# Shaping a minibinder against Acinetobacter chorismate mutase

The starting design is a 70-residue minibinder that lays its first two helices against chorismate mutase from Acinetobacter. All structures and outcomes here come from computation, not measurement.

Target sequence: MPKHLIFFCSFLFSMNIFAHTTPSPVFERINQRLALMPDVAANKYLNHQPVEVLEQEQKVLEKTLNIADAEGLDPNSVKPFIVAQMNVAKAIQYRYIADWLSEPNVQLQPDTLNNVRDHISSLTVEMMKEIAISLKMHTHHTFDEKSFMHQVQFKHFTLSDQHYLLSTLQKIELKKATPTQP

Starting binder: MKLSLREMLAIFYAFLNSNLKGKEADEWIKKLKKALAKAKNEDEKIKAFKKFMDEFFDYLRKKKRRKKKQ

The predicted pose of the binder on its target:
């Protein structure tokens, strides 16, 4: 009986380690947003539209900064992350389009651009909320490199893109308390 | 610096959509796919792409020159 108990405790310890590697909500939202990029790219490719849509990108940036501000994040600290997400998304779109340009018979059946953009909008709201929650609950090791590199992976999302996005994510801060004045 | 074929194709797409639209853009994409389909390996694809890009840029220059004269 003691040998089986020791064996059983080792198994439970291994399960606890495995549970600590469960994907973070923020990393899952980043993955979900990356997974929508093929459909964005396909809509643009099929309609000969540019990957860069600066007016739309400016609207998304402003809306997202307002959401971040409402969630208690410092907008100046968030802005580089939002810009990095959009830049990485465009890079992924270009890489998909380049693959399709080199293929003779491409069959693409994306969801509509309206549906995809609605999903991106919902994911963005949840991502800002989850970043704020993570920063309020975890002041140490929030968004660590090892976990990010292991958990946030996608086709055409390069190692350079991972480092770029992570570096901006790690710089996000909560709003500072307003100093008390006499 | 040596660009990959994927990077070259991405640059082409950016130039295409900055300069051409609609049916004209579609015809140039079809021309590119036809040129690449003849190539048997990546080196031949890169050669075909470079020849294609020379034709594409020559077309854009001629199109820009006509607009200036108008």
């Amino acid at each position: 009986m003691p040998k089986h108990l020791i064996f059983f405790c080792s198994f439970l310890f291994s399960m606890n380690i495995f549970a600590h590697t469960t994907p973070s909500p923020v990393f899952e939202r980043i993955n979900q947003r990356l997974a929508l990029m093929p459909d964005v790219a396909a809509n643009k490719y099929l309609n000969h539209q540019p990957v860069e849509v600066l007016e739309q990108e400016q609207k998304v940036l402003e809306k997202t900064l307002n959401i971040a501000d409402a969630e208690g994040l410092d907008p100046n600290s968030v802005k580089p992350f939002i810009v990095a997400q959009m830049n990485v998304a465009k890079a992924i779109q270009y890489r998909y389009i380049a693959d399709w340009l080199s293929e003779p018979n491409v069959q693409l059946q994306p969801d509509t651009l309206n549906n995809v953009r609605d999903h991106i909008s919902s994911l963005t709201v949840e991502m800002m909320k989850e970043i704020a929650i993570s920063l309020k609950m975890h002041t140490h090791h929030t968004f660590d490199e090892k976990s990010f590199m292991h958990q946030v992976q996608f086709k055409h999302f390069t190692l350079s893109d991972q480092h770029y996005l992570l570096s901006t994510l790690q710089k996000i801060e909560l709003k500072k308390a307003t100093p008390t004045q006499p | 610096m040596k660009l990959s074929l994927r990077e070259m194709l991405a640059i082409f797409y950016a130039f295409l959509n900055s300069n051409l639209k609609g049916k004209e853009a579609d015809e140039w994409i079809k021309k590119l796919k036809k040129a690449l389909a003849k190539a048997k390996n990546e080196d031949e694809k890169i050669k075909a792409f470079k020849k294609f890009m020379d034709e594409f840029f020559d077309y854009l220059r001629k199109k820009k020159r006509r607009k200036k004269k108008q």

From binder helix 1, Tyr13 nestles among target Tyr45, Val51, Ile97 and Leu101, while Arg6 forms a salt bridge with target Asp99. From helix 2, Asp26 and Lys33 hydrogen-bond to target His48 and Tyr45, respectively. Nonpolar side chains from both helices surround target Leu101.

Each round mutates the baseline, the best binder so far.

## Round 1: Arg6 to Val, Ile29 to Tyr

Problem: Arg6 touches target Arg95, Ala98 and His156 besides pairing with Asp99. Ile29 touches target Leu101. Is this variant predicted to be the better binder?

Solution: No, it is predicted to be far worse. Val6 retains only target Arg95 and Ala98, Tyr29 adds target His48, and binder Lys33 loses two hydrogen bonds to the target backbone. The bulky tyrosine may displace helix 2, though neither mutation is isolated.

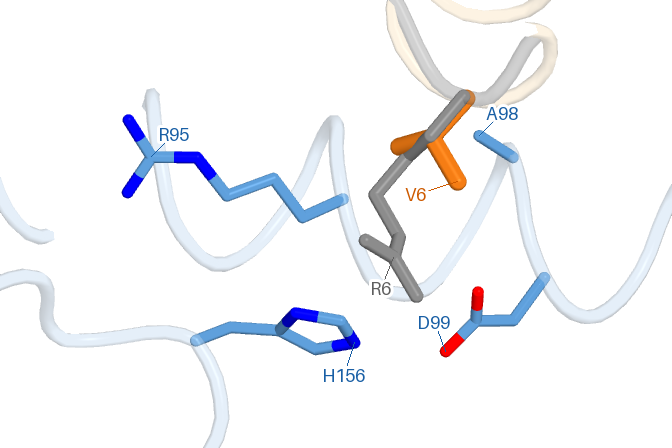
Arg6 to Val, old side chain gray and new orange, with target Arg95, Ala98, Asp99 and His156 in blue. The close-ups each come from a single predicted structure, whose polar contacts are dashed; the text goes by what most predictions agree on, which may be fewer bonds.

## Round 2: Phe12 to Leu, Lys33 to Glu

Problem: Both original residues touch target Leu101, and Lys33 hydrogen-bonds to target Tyr45 and the backbone of Trp100 and Glu103. Would you expect this version to beat the baseline?

Solution: No, it is modelled as a much poorer binder. Leu12 has no stable contact, and Glu33 keeps only the bond to target Tyr45. Glutamate cannot donate hydrogen bonds to backbone carbonyls, which may contribute.

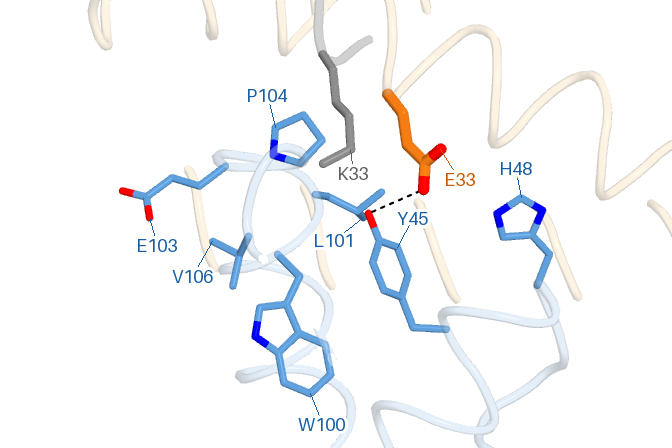
Lys33 to Glu, with target Tyr45, Trp100, Leu101 and Glu103.

## Round 3: Leu9 to Val, Tyr13 to Asn

Problem: Leu9 rests against target Ala98 and Leu101. Tyr13 fills its largely nonpolar site and bonds to the backbone of target Lys44 and Gln49. Do these mutations hurt predicted binding?

Solution: Yes, severely, and no reliable bound arrangement emerges. Shrinking both side chains probably removes too much hydrophobic surface.

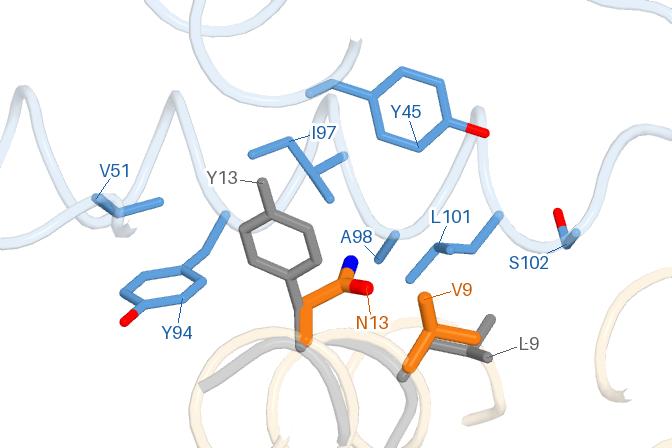
Tyr13 to Asn and Leu9 to Val, overlaid on the earlier pose, with target Tyr45, Ile97, Ala98 and Leu101.

## Round 4: Lys33 to Leu, Leu36 to Trp

Problem: In helix 2, Lys33 supplies its hydrogen bonds and Leu36 touches target Ser102. Predict the consequence for target engagement.

Solution: Expect far weaker engagement, with the binder's placement uncertain. Leucine cannot replace lysine's side-chain bonds, and tryptophan may crowd the interface. Either could be responsible.

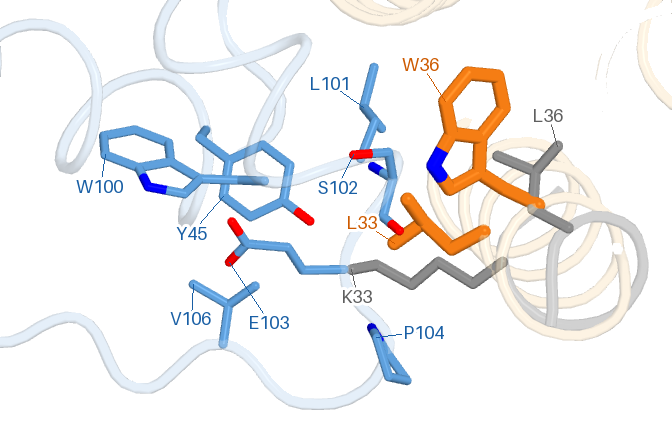
Lys33 to Leu and Leu36 to Trp, overlaid on the earlier pose, with target Tyr45, Trp100, Ser102 and Glu103.

## Round 5: Phe15 to Ile

Problem: Phe15, in helix 1, makes no lasting target contact. Is the isoleucine variant predicted to bind better?

Solution: Yes, it is predicted to be better and becomes the baseline. Ile15 makes no lasting contact either, so the interface contacts do not explain the gain.

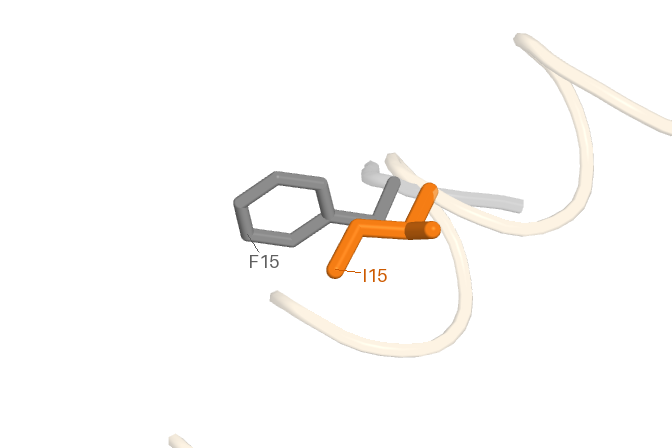
Phe15 to Ile, with no target residue near enough to draw.

## Round 6: Tyr13 to Trp, Ala14 to Arg, Ser18 to Arg, Lys51 to Glu

Problem: Tyr13 sits among target Tyr45, Val51, Ile97 and Leu101, and Ala14 grazes target Tyr94. Binder Ser18 (helix 1) and Lys51 (helix 3) lack stable target contacts. Does this version outperform the baseline?

Solution: Yes, it is the better binder in the prediction, and all four mutations carry forward. Trp13 meets target Tyr45, His48, Ile97 and Leu101 and keeps the Gln49 backbone bond. Arg14 lies against target Tyr94, while binder Arg18 and Glu51 remain unengaged. Larger side chains at 13 and 14 may cover the surface better, but credit cannot be divided.

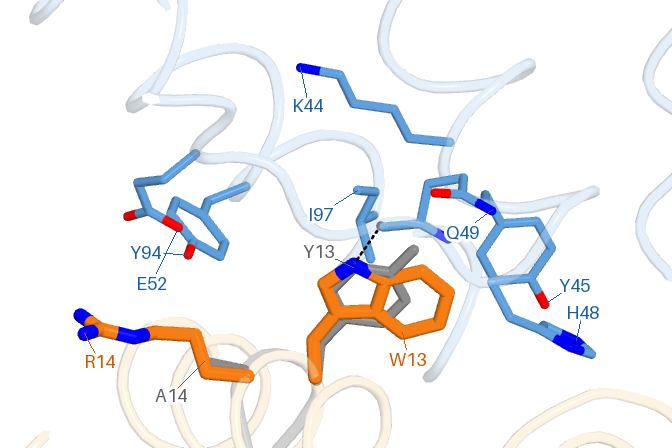
Tyr13 to Trp and Ala14 to Arg, with target Tyr45, His48, Gln49, Tyr94 and Ile97.

## Round 7: Arg14 to Gln

Problem: Arg14 leans on target Tyr94. Does glutamine hurt binding?

Solution: Yes, predicted binding weakens, so arginine stays. Gln14 exchanges that packing for a hydrogen bond to target Tyr94. In this baseline, the bond apparently does not compensate for the lost packing.

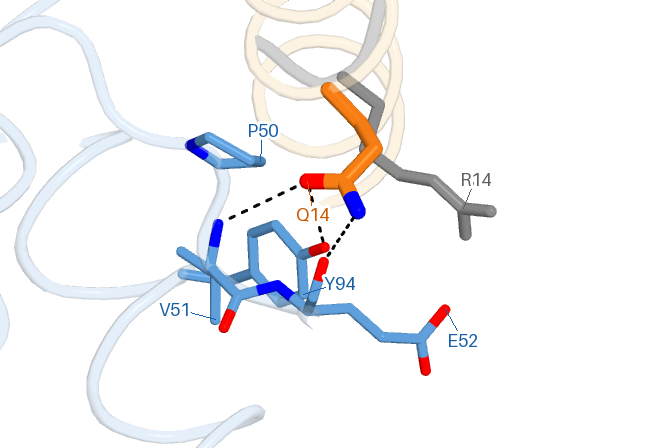
Arg14 to Gln, with target Pro50, Val51, Glu52 and Tyr94.

## Round 8: Asp26 to Glu

Problem: Asp26, in helix 2, both touches and hydrogen-bonds to target His48. Predict the effect on engagement.

Solution: Expect essentially no change, and the baseline stands. The longer Glu26 keeps the contact but loses the bond, while binder Ile29 replaces Ala25 against target His48. This bond seems dispensable, or offset by repacking.

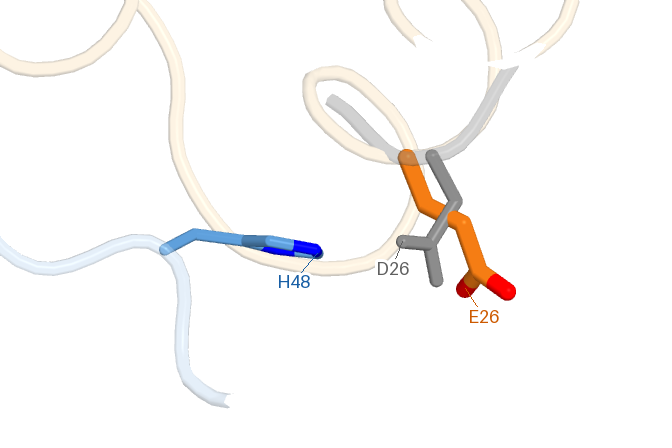
Asp26 to Glu, with target His48.

## Round 9: Arg6 to Lys, Lys21 to Pro, Ala25 to Tyr, Lys33 to Asn

Problem: Arg6 pairs with target Asp99. Loop residue Lys21 brushes target His48, which Ala25 contacts from helix 2. Lys33 makes its hydrogen bonds and touches target Glu103 and Pro104. Is this variant predicted to be better?

Solution: No, it is predicted to be far worse and cannot be placed reliably. Asparagine may be too short to reach Lys33's partners, although the other mutations could also matter.

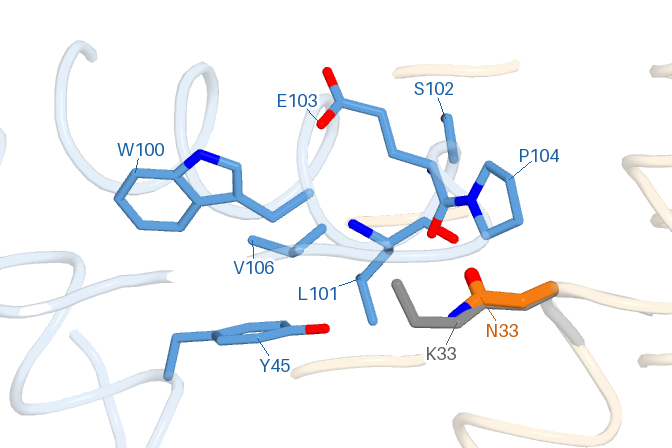
Lys33 to Asn, overlaid on the earlier pose, with target Tyr45, Trp100, Glu103 and Pro104.

## Round 10: Arg6 to Thr, Phe12 to Ile, Leu32 to Met, Lys33 to Ile

Problem: Arg6 pairs with target Asp99, binder Phe12 and Leu32 touch target Leu101, and Lys33 bonds to target Tyr45, Trp100 and Glu103. Would this version bind better than the baseline?

Solution: No, computed binding is much poorer, with no dependable docking. Isoleucine at 33 has no side-chain hydrogen-bond donor, one plausible cause among four changes.

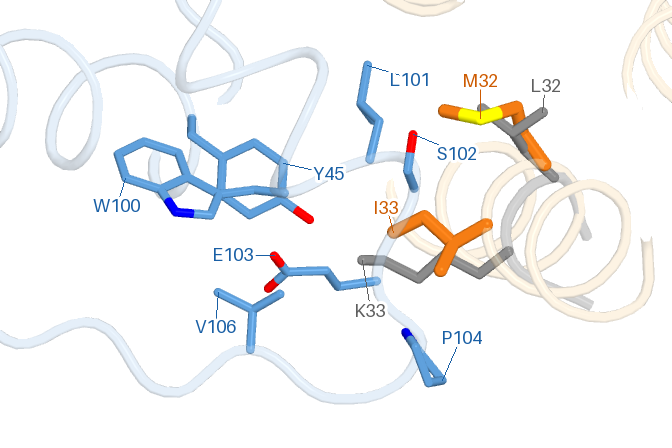
Lys33 to Ile and Leu32 to Met, overlaid on the earlier pose, with target Tyr45, Trp100, Leu101 and Glu103.

## Round 11: Arg6 to Phe, Phe12 to Trp, Arg14 to Ser, Ile29 to Leu

Problem: Arg6 meets target Arg95, Ala98 and Asp99. Phe12 and Ile29 touch target Leu101, and Arg14 touches target Tyr94. Do these mutations hurt binding?

Solution: Yes, predicted binding falls sharply. Phe6, Trp12 and Ser14 still contact the target, but the salt bridge disappears. Binder Leu29 and Leu32 loosen from target Leu101, and binder Trp13 and Asn17 lose their bonds to target Gln49. Together, the changes may unseat both helices.

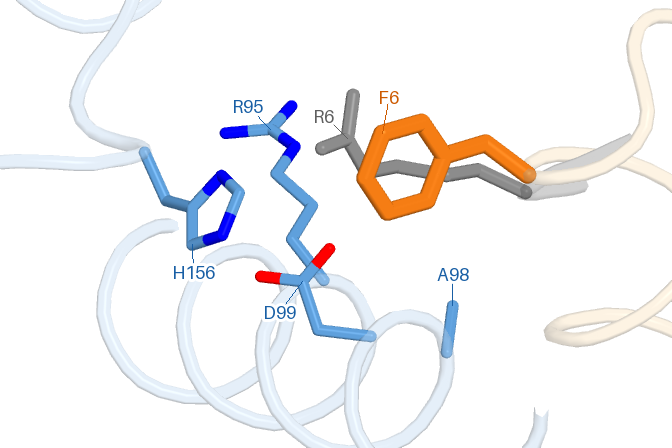
Arg6 to Phe, with target Arg95, Ala98, Asp99 and His156.

## Round 12: Trp13 to Arg, Asn17 to Leu

Problem: Trp13 contacts target Tyr45, His48, Ile97 and Leu101. Asn17, a turn along helix 1, touches target Pro50. Both bond to the backbone of target Gln49. Predict the consequence for engagement.

Solution: Expect much weaker engagement. Arg13 bonds to the backbone of target Lys44 and Gln49 but gives up Tyr45 and His48, while Leu17 touches only target His48. Lost aromatic packing is a likely contributor, though it is not tested alone.

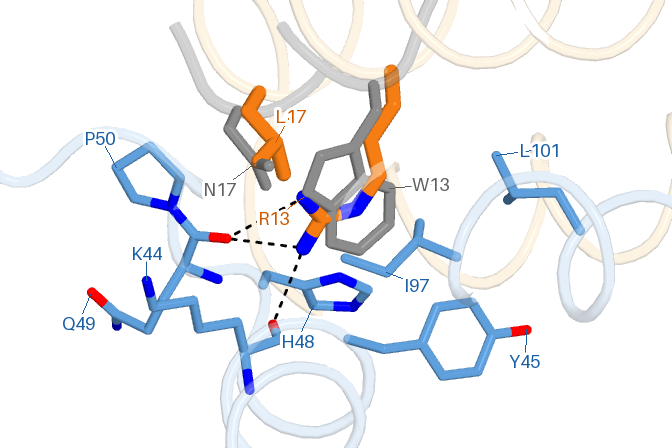
Trp13 to Arg and Asn17 to Leu, with target Lys44, Tyr45, His48, Gln49 and Pro50.

## Round 13: Arg14 to Ala, Asn17 to Gly, Gly22 to Ala, Lys33 to Pro

Problem: Arg14 touches target Tyr94, Asn17 meets target Gln49 and Pro50, loop residue Gly22 skims target His48, and Lys33 makes its hydrogen bonds. Is this variant predicted to be the better binder?

Solution: No, it is predicted to be far worse, with no convincing placement. Proline cannot make lysine's bonds, and both proline and glycine tend to destabilize helices, so the fold may suffer too.

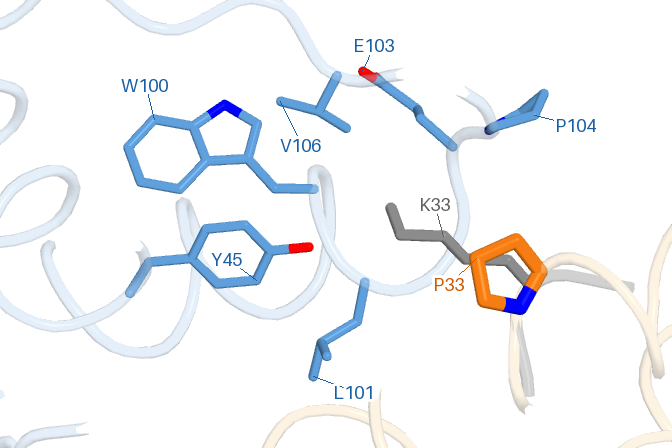
Lys33 to Pro, with target Tyr45, Trp100, Glu103 and Pro104.

## Round 14: Met8 to Leu, Asn17 to Ser

Problem: Met8, in helix 1, has no stable target contact. Asn17 touches target Pro50 and bonds to the Gln49 backbone. Would you rank this version above the baseline?

Solution: Yes, it is modelled as the better binder and becomes the baseline. Leu8 stays unengaged, and Ser17 rests against target Gln49 and Pro50 without the bond. Binder Trp13 now reaches target Tyr94, while binder Arg18 gains target Pro50 and a salt bridge with Glu52. The smaller serine may let helix 1 settle closer, though Leu8 could contribute.

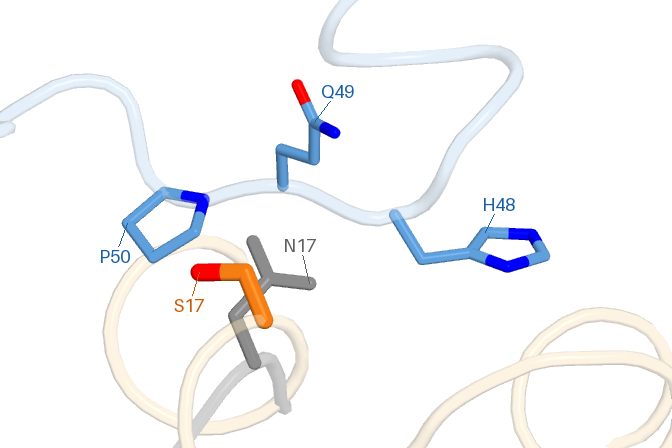
Asn17 to Ser, with target His48, Gln49 and Pro50.

## Round 15: Arg6 to Ser, Arg14 to Gln, Lys40 to Ser, Tyr59 to Phe

Problem: Arg6 touches target Arg95 and pairs with Asp99. Arg14 now pairs with target Glu52, and both touches and hydrogen-bonds to Tyr94. Binder Lys40 (loop) and Tyr59 (helix 3) lack lasting target contacts. Do these mutations hurt binding?

Solution: No, predicted binding is essentially unchanged, and the baseline stands. Both salt bridges go, and Ser6 only grazes the target. Gln14 keeps the bond and, unlike in round 7, the packing with target Tyr94. That may explain the tolerance, or the other mutations may compensate.

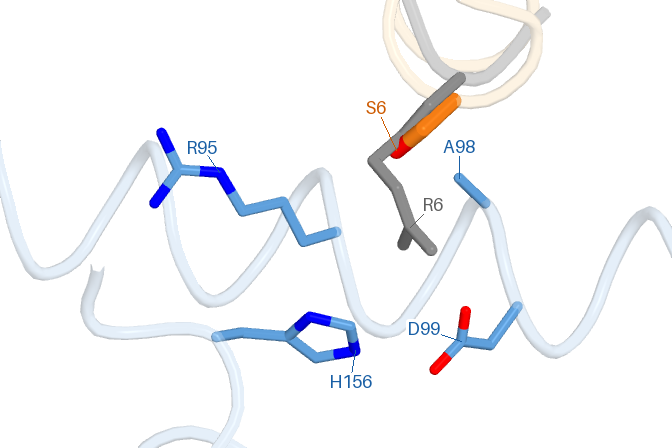
Arg6 to Ser, with target Arg95, Ala98, Asp99 and His156.

## Round 16: Phe12 to Leu

Problem: Phe12 lies against target Leu101. Predict the effect of leucine on engagement.

Solution: Expect about the same engagement, so phenylalanine stays. Leu12 loses the contact, while binder Arg6 and Leu36 pick up target Ala98 and Ser102, respectively. The ring appears optional, which points toward Lys33 to Glu as the trouble in round 2, albeit on a different baseline.

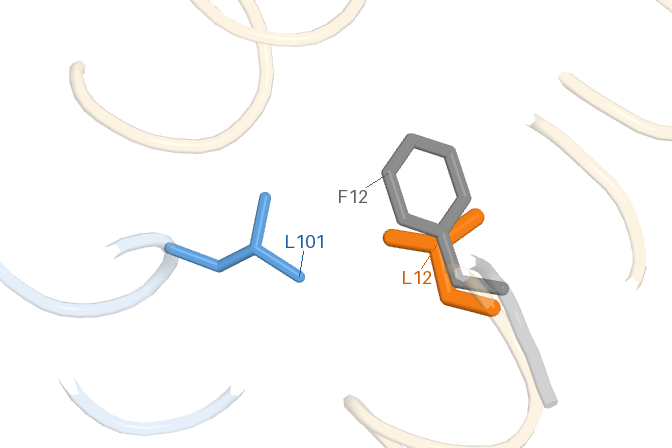
Phe12 to Leu, with target Leu101.

## Round 17: Arg6 to Ser

Problem: Arg6 touches target Arg95 and pairs with Asp99. Is the serine variant predicted to be better?

Solution: No, it is predicted to be comparable and is not kept. Ser6 merely brushes target Arg95 and Ala98. The salt bridge seems to add little here, perhaps because water competes for both charges.

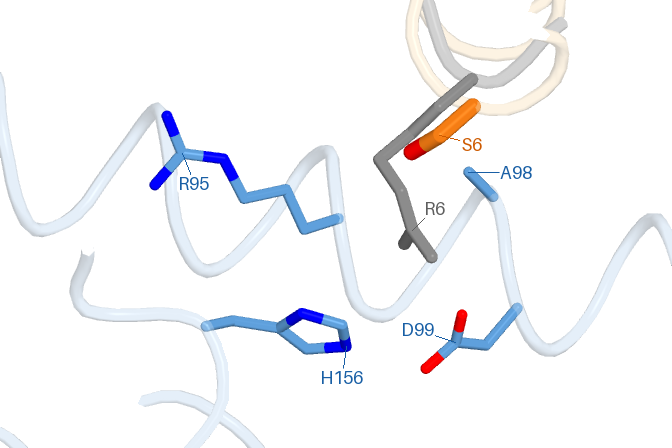
Arg6 to Ser, beside target Arg95, Ala98, Asp99 and His156.

## Round 18: Leu20 to Val

Problem: Loop residue Leu20 makes glancing contact with target His48. Does this version beat the baseline?

Solution: No, the two are on par in the prediction, and the baseline stands. Val20 touches just as lightly. Binder Gly22 loses its backbone bond to target His48, and Arg6 gains target Ala98. This position seems peripheral enough to accept either side chain.

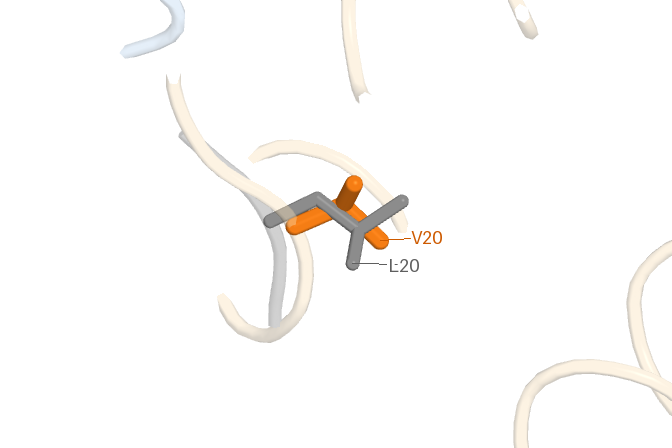
Leu20 to Val, with no target residue near enough to draw.

## What this target wants from a binder

The best design comes from round 14 and is predicted to bind far better than the start. It carries Met8 to Leu, Tyr13 to Trp, Ala14 to Arg, Phe15 to Ile, Asn17 to Ser, Ser18 to Arg and Lys51 to Glu.

Final binder: MKLSLRELLAIFWRILSRNLKGKEADEWIKKLKKALAKAKNEDEKIKAFKEFMDEFFDYLRKKKRRKKKQ

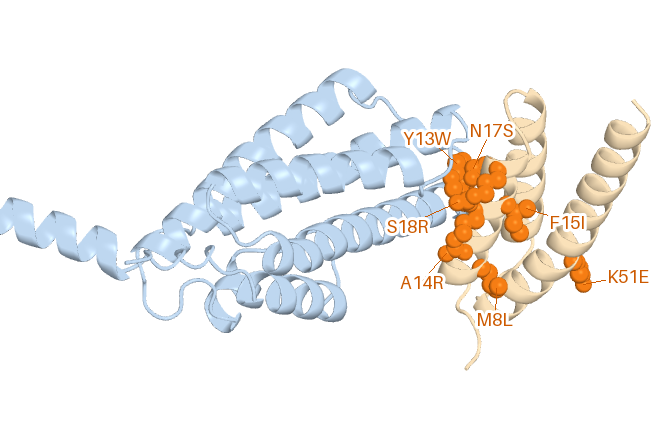
The final complex, target pale blue and binder pale orange, with side chains that differ from the start as orange spheres.

The predictions favor two apparent anchors. One is a large aromatic at binder position 13, against target Tyr45, His48, Tyr94, Ile97 and Leu101. The other is lysine at 33, whose long side chain offers hydrogen bonds to target Tyr45 and the backbone of Trp100 and Glu103. Every variant lacking either fares far worse, though each also carries other mutations.

Around these, the favored design encloses target Leu101 with nonpolar binder residues 9, 12, 29 and 32. It has a side chain at 14 that packs against target Tyr94, a small serine at 17, and arginine at 18 reaching target Glu52. Isoleucine is favored at 15 despite having no lasting target contact. Binder Ser6, Leu12, Val20 and Glu26 are each tolerated without gain.

The predictions argue against combinations that replace Lys33, remove the aromatic ring at 13, alter Ile29, or put proline and glycine into the contacting helices.